# Side-chain replacements in a minibinder against a UspA domain

An arginine ends the last strand of the target, a UspA domain-containing protein, placing a positive charge at one end of a largely hydrophobic sheet edge. The binder is a 73-residue miniprotein designed against this edge. All structures here are computed, and every effect on binding is a prediction drawn from them rather than a measurement.

Target sequence: MNHILYATDGSGASREAIPMIIDLLTRWTEANLTVLYVSTAYHDPLYAGSIPGVPTIAEPEYNEEIVTTIKKEIVGDAFSSFQARVNFQQRVGYPAAVICEFAKEQSADLIVMGSHGRGALDRLLIGSVSHGVLNRSHVPVLVVR

Starting binder: EEEEEEEELVEEIFELVQLFSSGNFTVEEVTIDEDGNLIIEMRYESPYVKQEVELAIKPDDENAGEKIKEILQ

Predicted structure:
């Protein structure tokens, strides 16, 4: 096991995977971890130039706050014992597609994600990003509850 | 016939995973989902972690058994 991809949006639900990942990094001493955040933004690059006064970027401060939180709390704190083995990456796009493309391009061996929702039909209540990754991935996907 | 091959793969994976159930993973169920993914539902337990996990893998991957073995060991 050489490369683990942890896809996160920084939320509490996605962070439930962190203890599992710590154990995996402890067991697989040669593995590296990429922490990937995929931002979803509905903006047209020409929108600000086409319609005066209407922003083309919906929430740039929101994405910066998420990135700052992930870098500080997840990469810098939770994974601090693995510093040289952990890196952070950000991409823009549709999360499930980008996560799977990133995993292929970067030769990830395993994708790890948190789960959304619990109940009598937990598999039907998996978050839309996690479900999309399961459908697209050619790499094993570990979903942590 | 394709369903029989998938069921044989599921049975083979279940037997393989039981050999490694002495590690940190305990397999609870092995199924094929609507999209044809092999789904291995497990409980993970170490001194610091007790979590339910689900491993999803494409069953047409020639190395599926080796990948599962590597993860569960």
């Amino acid at each position: 096991m050489n490369h683990i991809l942890y896809a996160t949006d920084g939320s509490g639900a996605s962070r439930e995977a962190i203890p599992m990942i710590i154990d995996l990094l402890t067991r697989w001493t040669e593995a590296n971890l990429t922490v990937l955040y995929v931002s979803t933004a509905y903006h047209d690059p020409l929108y600000a130039g086409s319609i005066p006064g209407v922003p083309t970027i919906a929430e740039p401060e929101y994405n910066e706050e998420i990135v700052t939180t992930i870098k500080k709390e997840i990469v810098g704190d939770a994974f601090s014992s693995f510093q040289a083995r952990v890196n952070f990456q950000q991409r823009v796009g549709y999360p499930a597609a980008v996560i799977c493309e990133f995993a292929k391009e970067q030769s990830a061996d395993l994708i790890v994600m948190g789960s959304h929702g619990r109940g009598a039909l937990d598999r039907l209540l998996i978050g839309s990003v996690s479900h999309g990754v399961l459908n697209r991935s050619h790499v094993p996907v570990l979903v942590v509850r | 016939e394709e369903e029989e091959e998938e069921e044989e793969l599921v049975e083979e994976i279940f037997e393989l995973v039981q050999l490694f159930s002495s590690g940190n993973f305990t397999v609870e169920e092995v199924t094929i989902d609507e999209d044809g993914n092999l789904i291995i539902e497990m409980r993970y337990e170490s001194p610091y972690v007790k979590q339910e996990v689900e491993l999803a893998i494409k069953p047409d991957d020639e190395n599926a058994g080796e990948k599962i073995k590597e993860i569960l060991q």

The binder's third strand extends the target's sheet, with binder E52, E54 and A56 pairing through the backbone with target R145, V143 and V141. Alongside, binder Y44 and S46 hydrogen-bond to D23 on a target helix. Each round makes replacements in the parent, the best binder so far.

## 1. E41D

Binder E41, on the second strand, has no stable target contact. Shortening it to aspartate is predicted to be tolerated, and the parent is kept. D41 only grazes target R145, probably too lightly for the charges to matter.

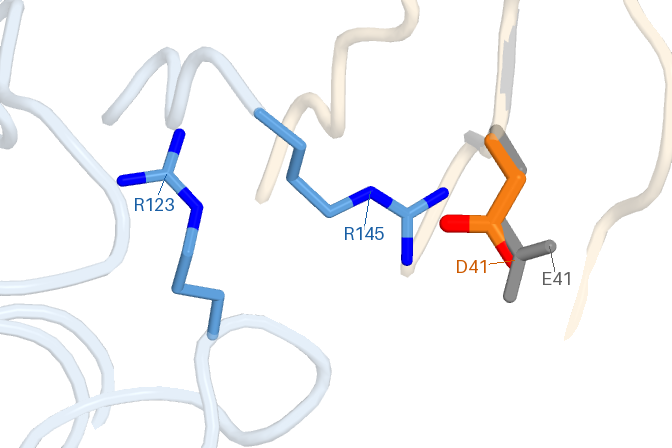
E41D with target R123 and R145, showing the old side chain in gray, the new in orange and target residues in blue. The close-ups each come from a single predicted structure, whose polar contacts are dashed; the discussion ignores those that don't recur across predictions.

## 2. V53L

On the pairing strand, binder V53 rests against target L142 and V144. Leucine leaves predicted binding about the same and is not adopted. It keeps these contacts and reaches target M20, suggesting room for a slightly larger hydrophobic group.

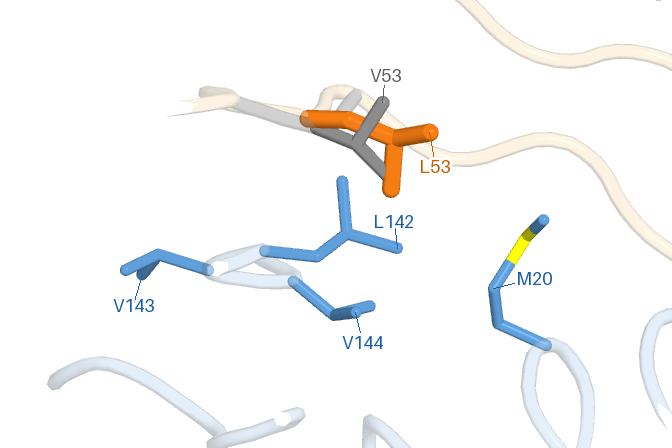
V53L among target M20, L142, V143 and V144.

## 3. Y44R

Binder Y44, on the second strand, lies against target M20 and D23 and hydrogen-bonds to the latter. Arginine is predicted to impair binding, so tyrosine stays. R44 still touches target M20 and forms a salt bridge with D23, but binder S46 loses its bond to that aspartate, and more distant contacts rearrange. Charge pairing apparently cannot substitute for the original geometry.

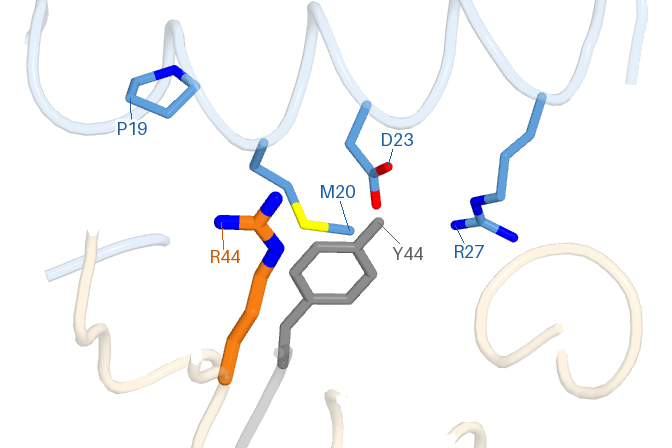
Y44R beside target P19, M20, D23 and R27.

## 4. F25W

Binder F25, on the first strand, covers target M20. Tryptophan is predicted to be neutral and is not retained. It meets the same methionine, as binder V49 now does, so the smaller ring seems sufficient.

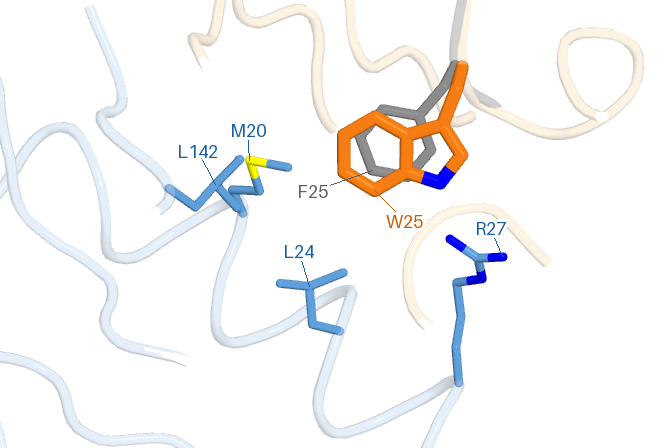
F25W with target M20, L24, R27 and L142.

## 5. E41W

Binder E41, without a steady target partner, now becomes tryptophan. There is no predicted gain or loss, and the parent stands. Even this large ring merely brushes target R145, consistent with a peripheral position.

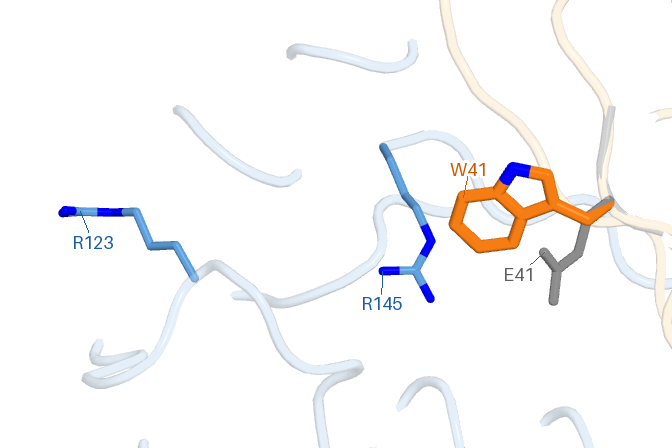
E41W near target R123 and R145.

## 6. N24Y+T31E+K67L+Q73D

In the binder's loops, N24 grazes target R27 and Q73 makes a backbone hydrogen bond to it. Binder K67, on the second helix, touches target P140, while first-strand T31 has no lasting contact. The combination is predicted to be damaging and is dropped. Y24 leans on target R27, L67 and D73 preserve the earlier contacts, and E31 remains unengaged. Binder I71 leaves target P140, which may contribute, though no single replacement can be blamed.

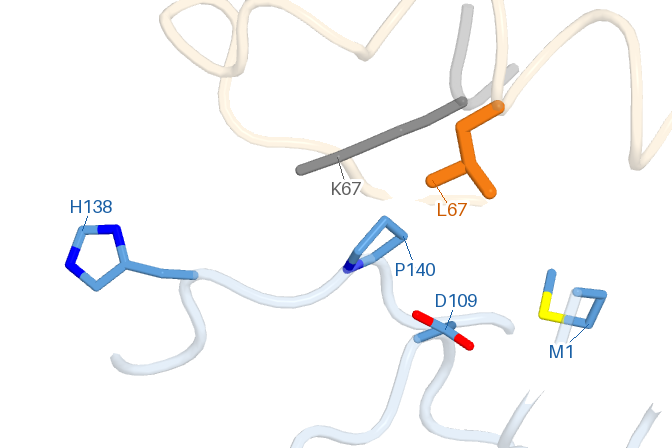
K67L with target M1, D109, H138 and P140.

## 7. Y44L

Leucine replaces binder Y44, the partner of target M20 and D23. The predicted loss is large, and the parent is kept. L44 touches only the methionine, binder S46 also releases target D23, and binder Q73 loses its bond to target R27. Together with round 3, this suggests that tyrosine's ring and hydroxyl organize this side of the interface.

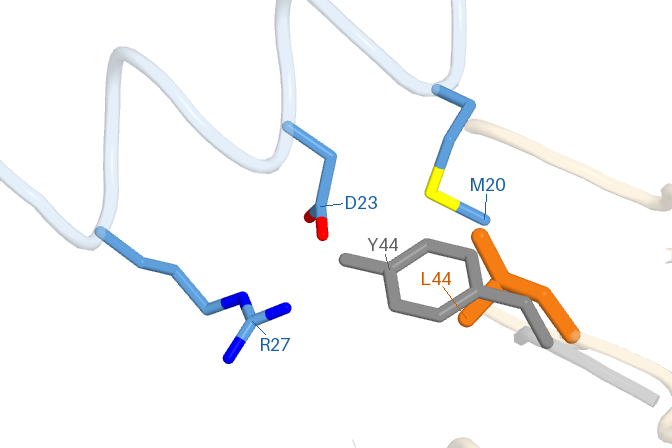
Y44L beside target M20, D23 and R27.

## 8. E52D+E54N+I57M+E70A

Along the pairing strand, binder E52 lies against target R145, E54 forms a salt bridge with it, and I57 touches target P140. Binder E70, on the second helix, contacts target M1 and bonds to its backbone. Together the replacements are predicted to improve binding, and this variant becomes the parent. D52 and N54 preserve the backbone pairing, M57 stays on target P140, and A70 only skims target M1 and W28. With the salt bridge gone, the contacts do not explain the gain, nor can any one replacement take the credit.

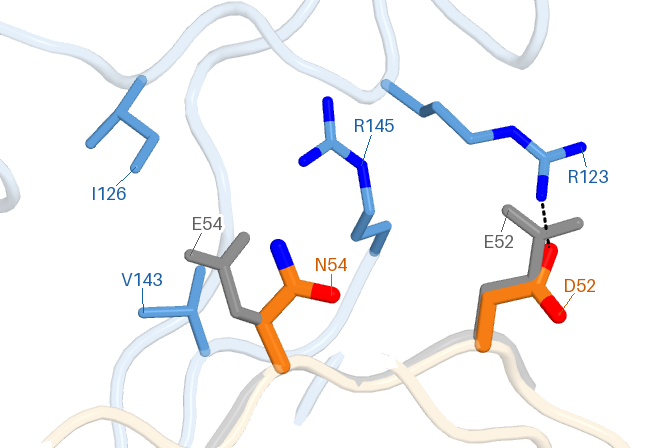
E54N and E52D with target R123, I126, V143 and R145.

## 9. A56G

Binder A56 pairs with target V141 and sets its methyl group against target L134. Glycine is predicted to be tolerated but is not carried forward. The backbone bond survives without the side-chain contact, implying that the methyl contributes little.

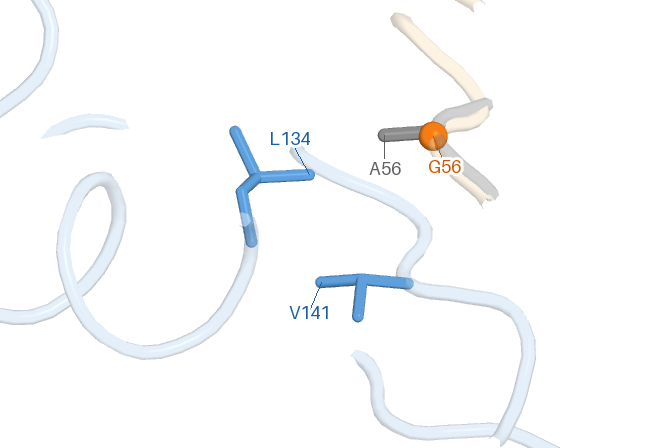
A56G with target L134 and V141.

## 10. V17A

Binder V17 sits on the first helix, without a persistent target contact. Alanine is predicted to be advantageous and joins the parent. A17 is no more engaged, so the contacts offer no explanation. Alanine's preference for helices, or altered packing within the binder, might be responsible.

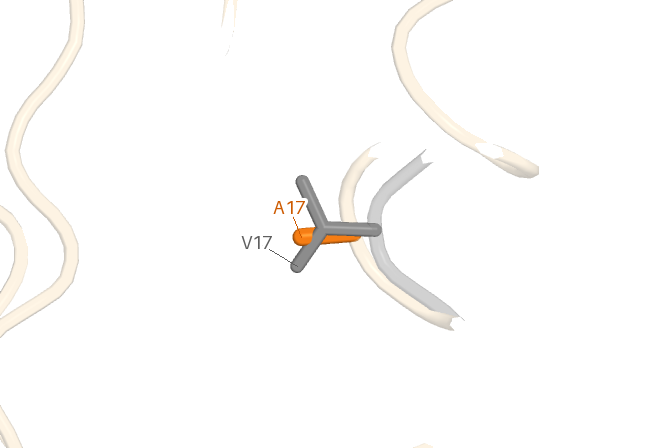
V17A, with no target residue close enough to be drawn.

## 11. K67Y

From the second helix, binder K67 leans on target P140. Tyrosine makes little predicted difference, and lysine stays. Y67 keeps the proline contact, while binder M57 loses it and binder I71 reaches target M1, perhaps an even exchange.

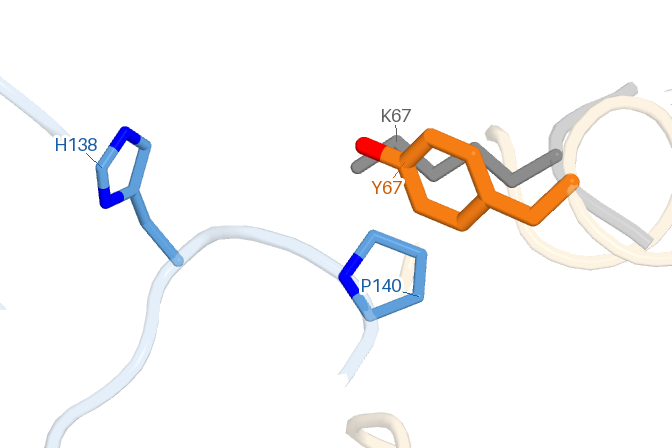
K67Y near target H138 and P140.

## 12. K58Q

Binder K58, in the loop after the pairing strand, hydrogen-bonds to the backbone of target L134 and N135. Predicted binding is essentially unchanged with glutamine, so the parent stands. Q58 only brushes target L134 and S137. The lost bonds may be worth little because water can replace them.

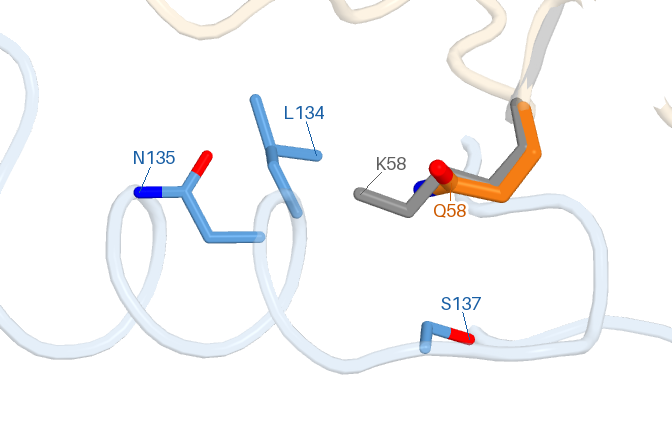
K58Q with target L134, N135 and S137.

## 13. N37Y+I39E+N54K+A56S

On the binder's second strand, N37 bonds to target N135 and I39 grazes target L134. On its third, N54 and A56 touch target R145 and L134, respectively. This set is predicted to impair binding severely and is discarded. Y37 meets target N135 and the backbone of S137, E39 has no steady partner, and S56 leaves target L134. Strand pairing persists, but K54 brings positive charge close to target R145, and binder D35 and K58 lose their contacts around target N135. Repulsion and a disturbed loop are plausible causes, though neither is isolated.

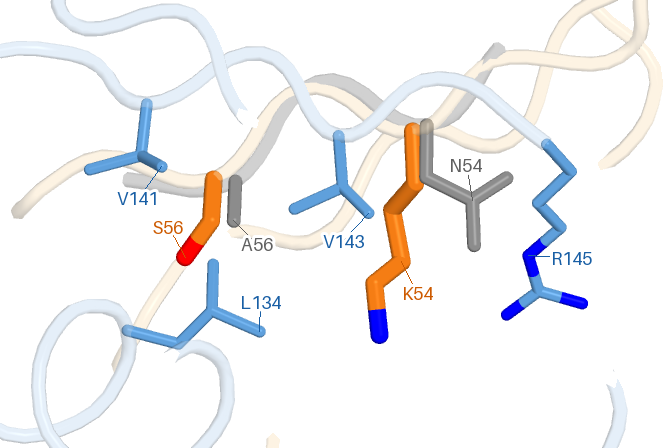
N54K and A56S with target L134, V141, V143 and R145.

## 14. E28I+V53E+D61G+A70E

Binder V53 sits against target L142 and V144. The others make glancing contacts: first-strand E28 with target R145, loop residue D61 with target H138, and A70 with target M1 and W28. A large predicted loss follows, leaving the parent in place. The variant cannot be positioned reliably, so its contacts are unknown. Placing charged E53 on a hydrophobic patch is a likely cause, although the other replacements may contribute.

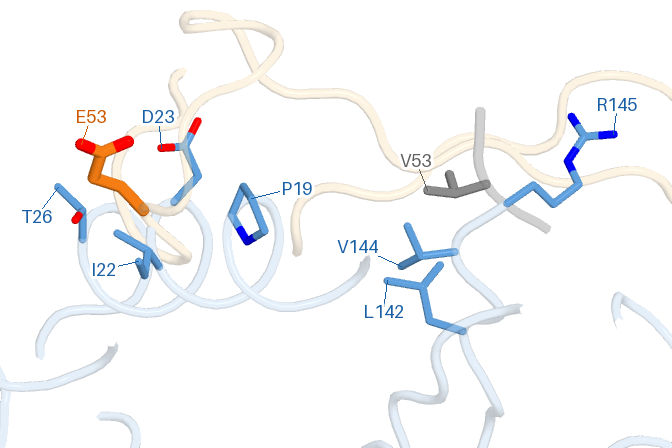
V53E, laid onto the parent's pose, with target residues including P19, D23, L142 and V144.

## 15. N54E

Binder N54 pairs with target V143 and lies against target R145. Restoring the original glutamate is predicted to be neutral, and asparagine is retained. The salt bridge to the arginine returns and the backbone bond holds, suggesting that this ion pair adds little.

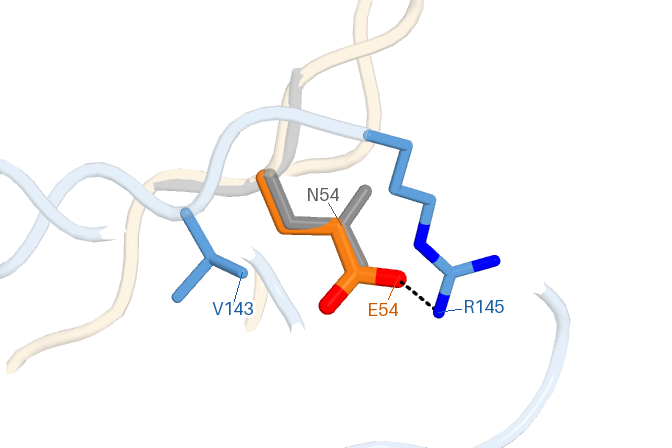
N54E with target V143 and R145.

## 16. F25Y+V49K+N54Y+K58L

Binder F25 covers target M20, and third-strand V49 touches target P19 and D23. Binder N54 meets target V143 and R145, while K58 bonds to target L134 and N135. The replacements are predicted to be strongly damaging and are not kept. Y25 stays on the methionine and Y54 keeps its backbone bond, but L58 only grazes target S137 and H138, and K49 trades its packing for a salt bridge with target E16. The binder shifts, and its Y44 and S46 lose their bonds to target D23, which may account for much of the damage.

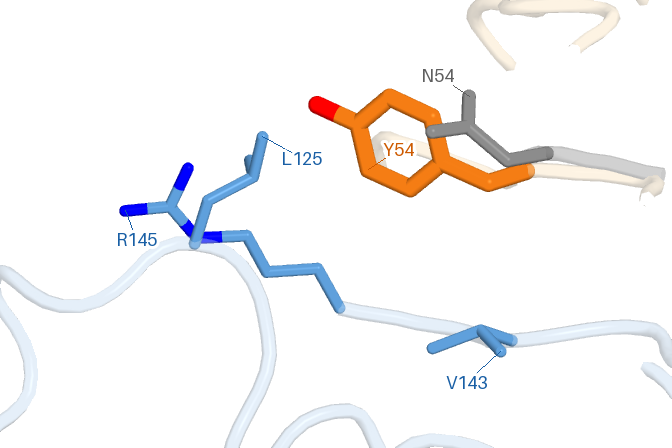
N54Y near target L125, V143 and R145.

## 17. N24D+M42V+Q51I+K67F

Binder N24 bonds to target R27, second-strand M42 brushes target L142 and R145, and K67 touches target P140. Binder Q51, on the third strand, bonds to the backbone of target E16 and rests on target V144. Here the predicted loss is large, and the parent stands. D24 sits near the like charge of target D23, V42 disengages, and I51 keeps only the valine contact. Binder Y44 and S46 lose their bonds to target D23, and binder V49 leaves it too. That disruption probably outweighs new contacts, including binder F67 with target M1.

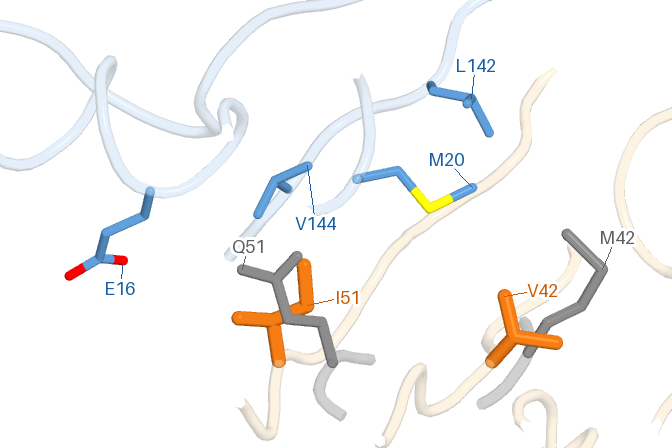
Q51I and M42V with target E16, M20, L142 and V144.

## What the target asks of a binder

The best design carries E52D+E54N+I57M+E70A from round 8 and V17A from round 10. It is predicted to bind far better than the starting binder, and its interface is modelled with confidence.

Final binder: EEEEEEEELVEEIFELAQLFSSGNFTVEEVTIDEDGNLIIEMRYESPYVKQDVNLAMKPDDENAGEKIKAILQ

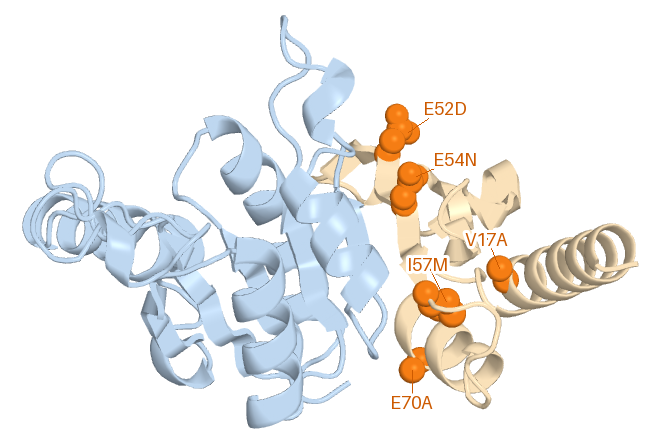
The final complex, with the target pale blue, the binder pale orange and side chains that differ from the start as orange spheres.

The predictions favor a binder strand whose positions 52, 54 and 56 pair with the target's sheet edge. A salt bridge from position 54 appears optional, as do the methyl at 56 and the lysine at 58. Hydrophobic side chains at binder positions 53 and 55 cover target L142, with valine or leucine acceptable at 53, while positions 57, 67 and 71 supply nonpolar surface around target P140.

Against the target helix, the predictions favor an aromatic ring at binder position 25 and, most clearly, tyrosine at 44, bonding with binder S46 to target D23 beside the small hydrophobic V49. Every variant seen to lose the serine's bond is predicted to bind less well. Combined replacements suggest, less certainly, avoiding charge at binder positions 49 and 53, positive charge beside target R145, and negative charge beside target D23. Added contacts alone are a poor guide, since the predicted gains come with mostly smaller side chains, one of them away from the interface.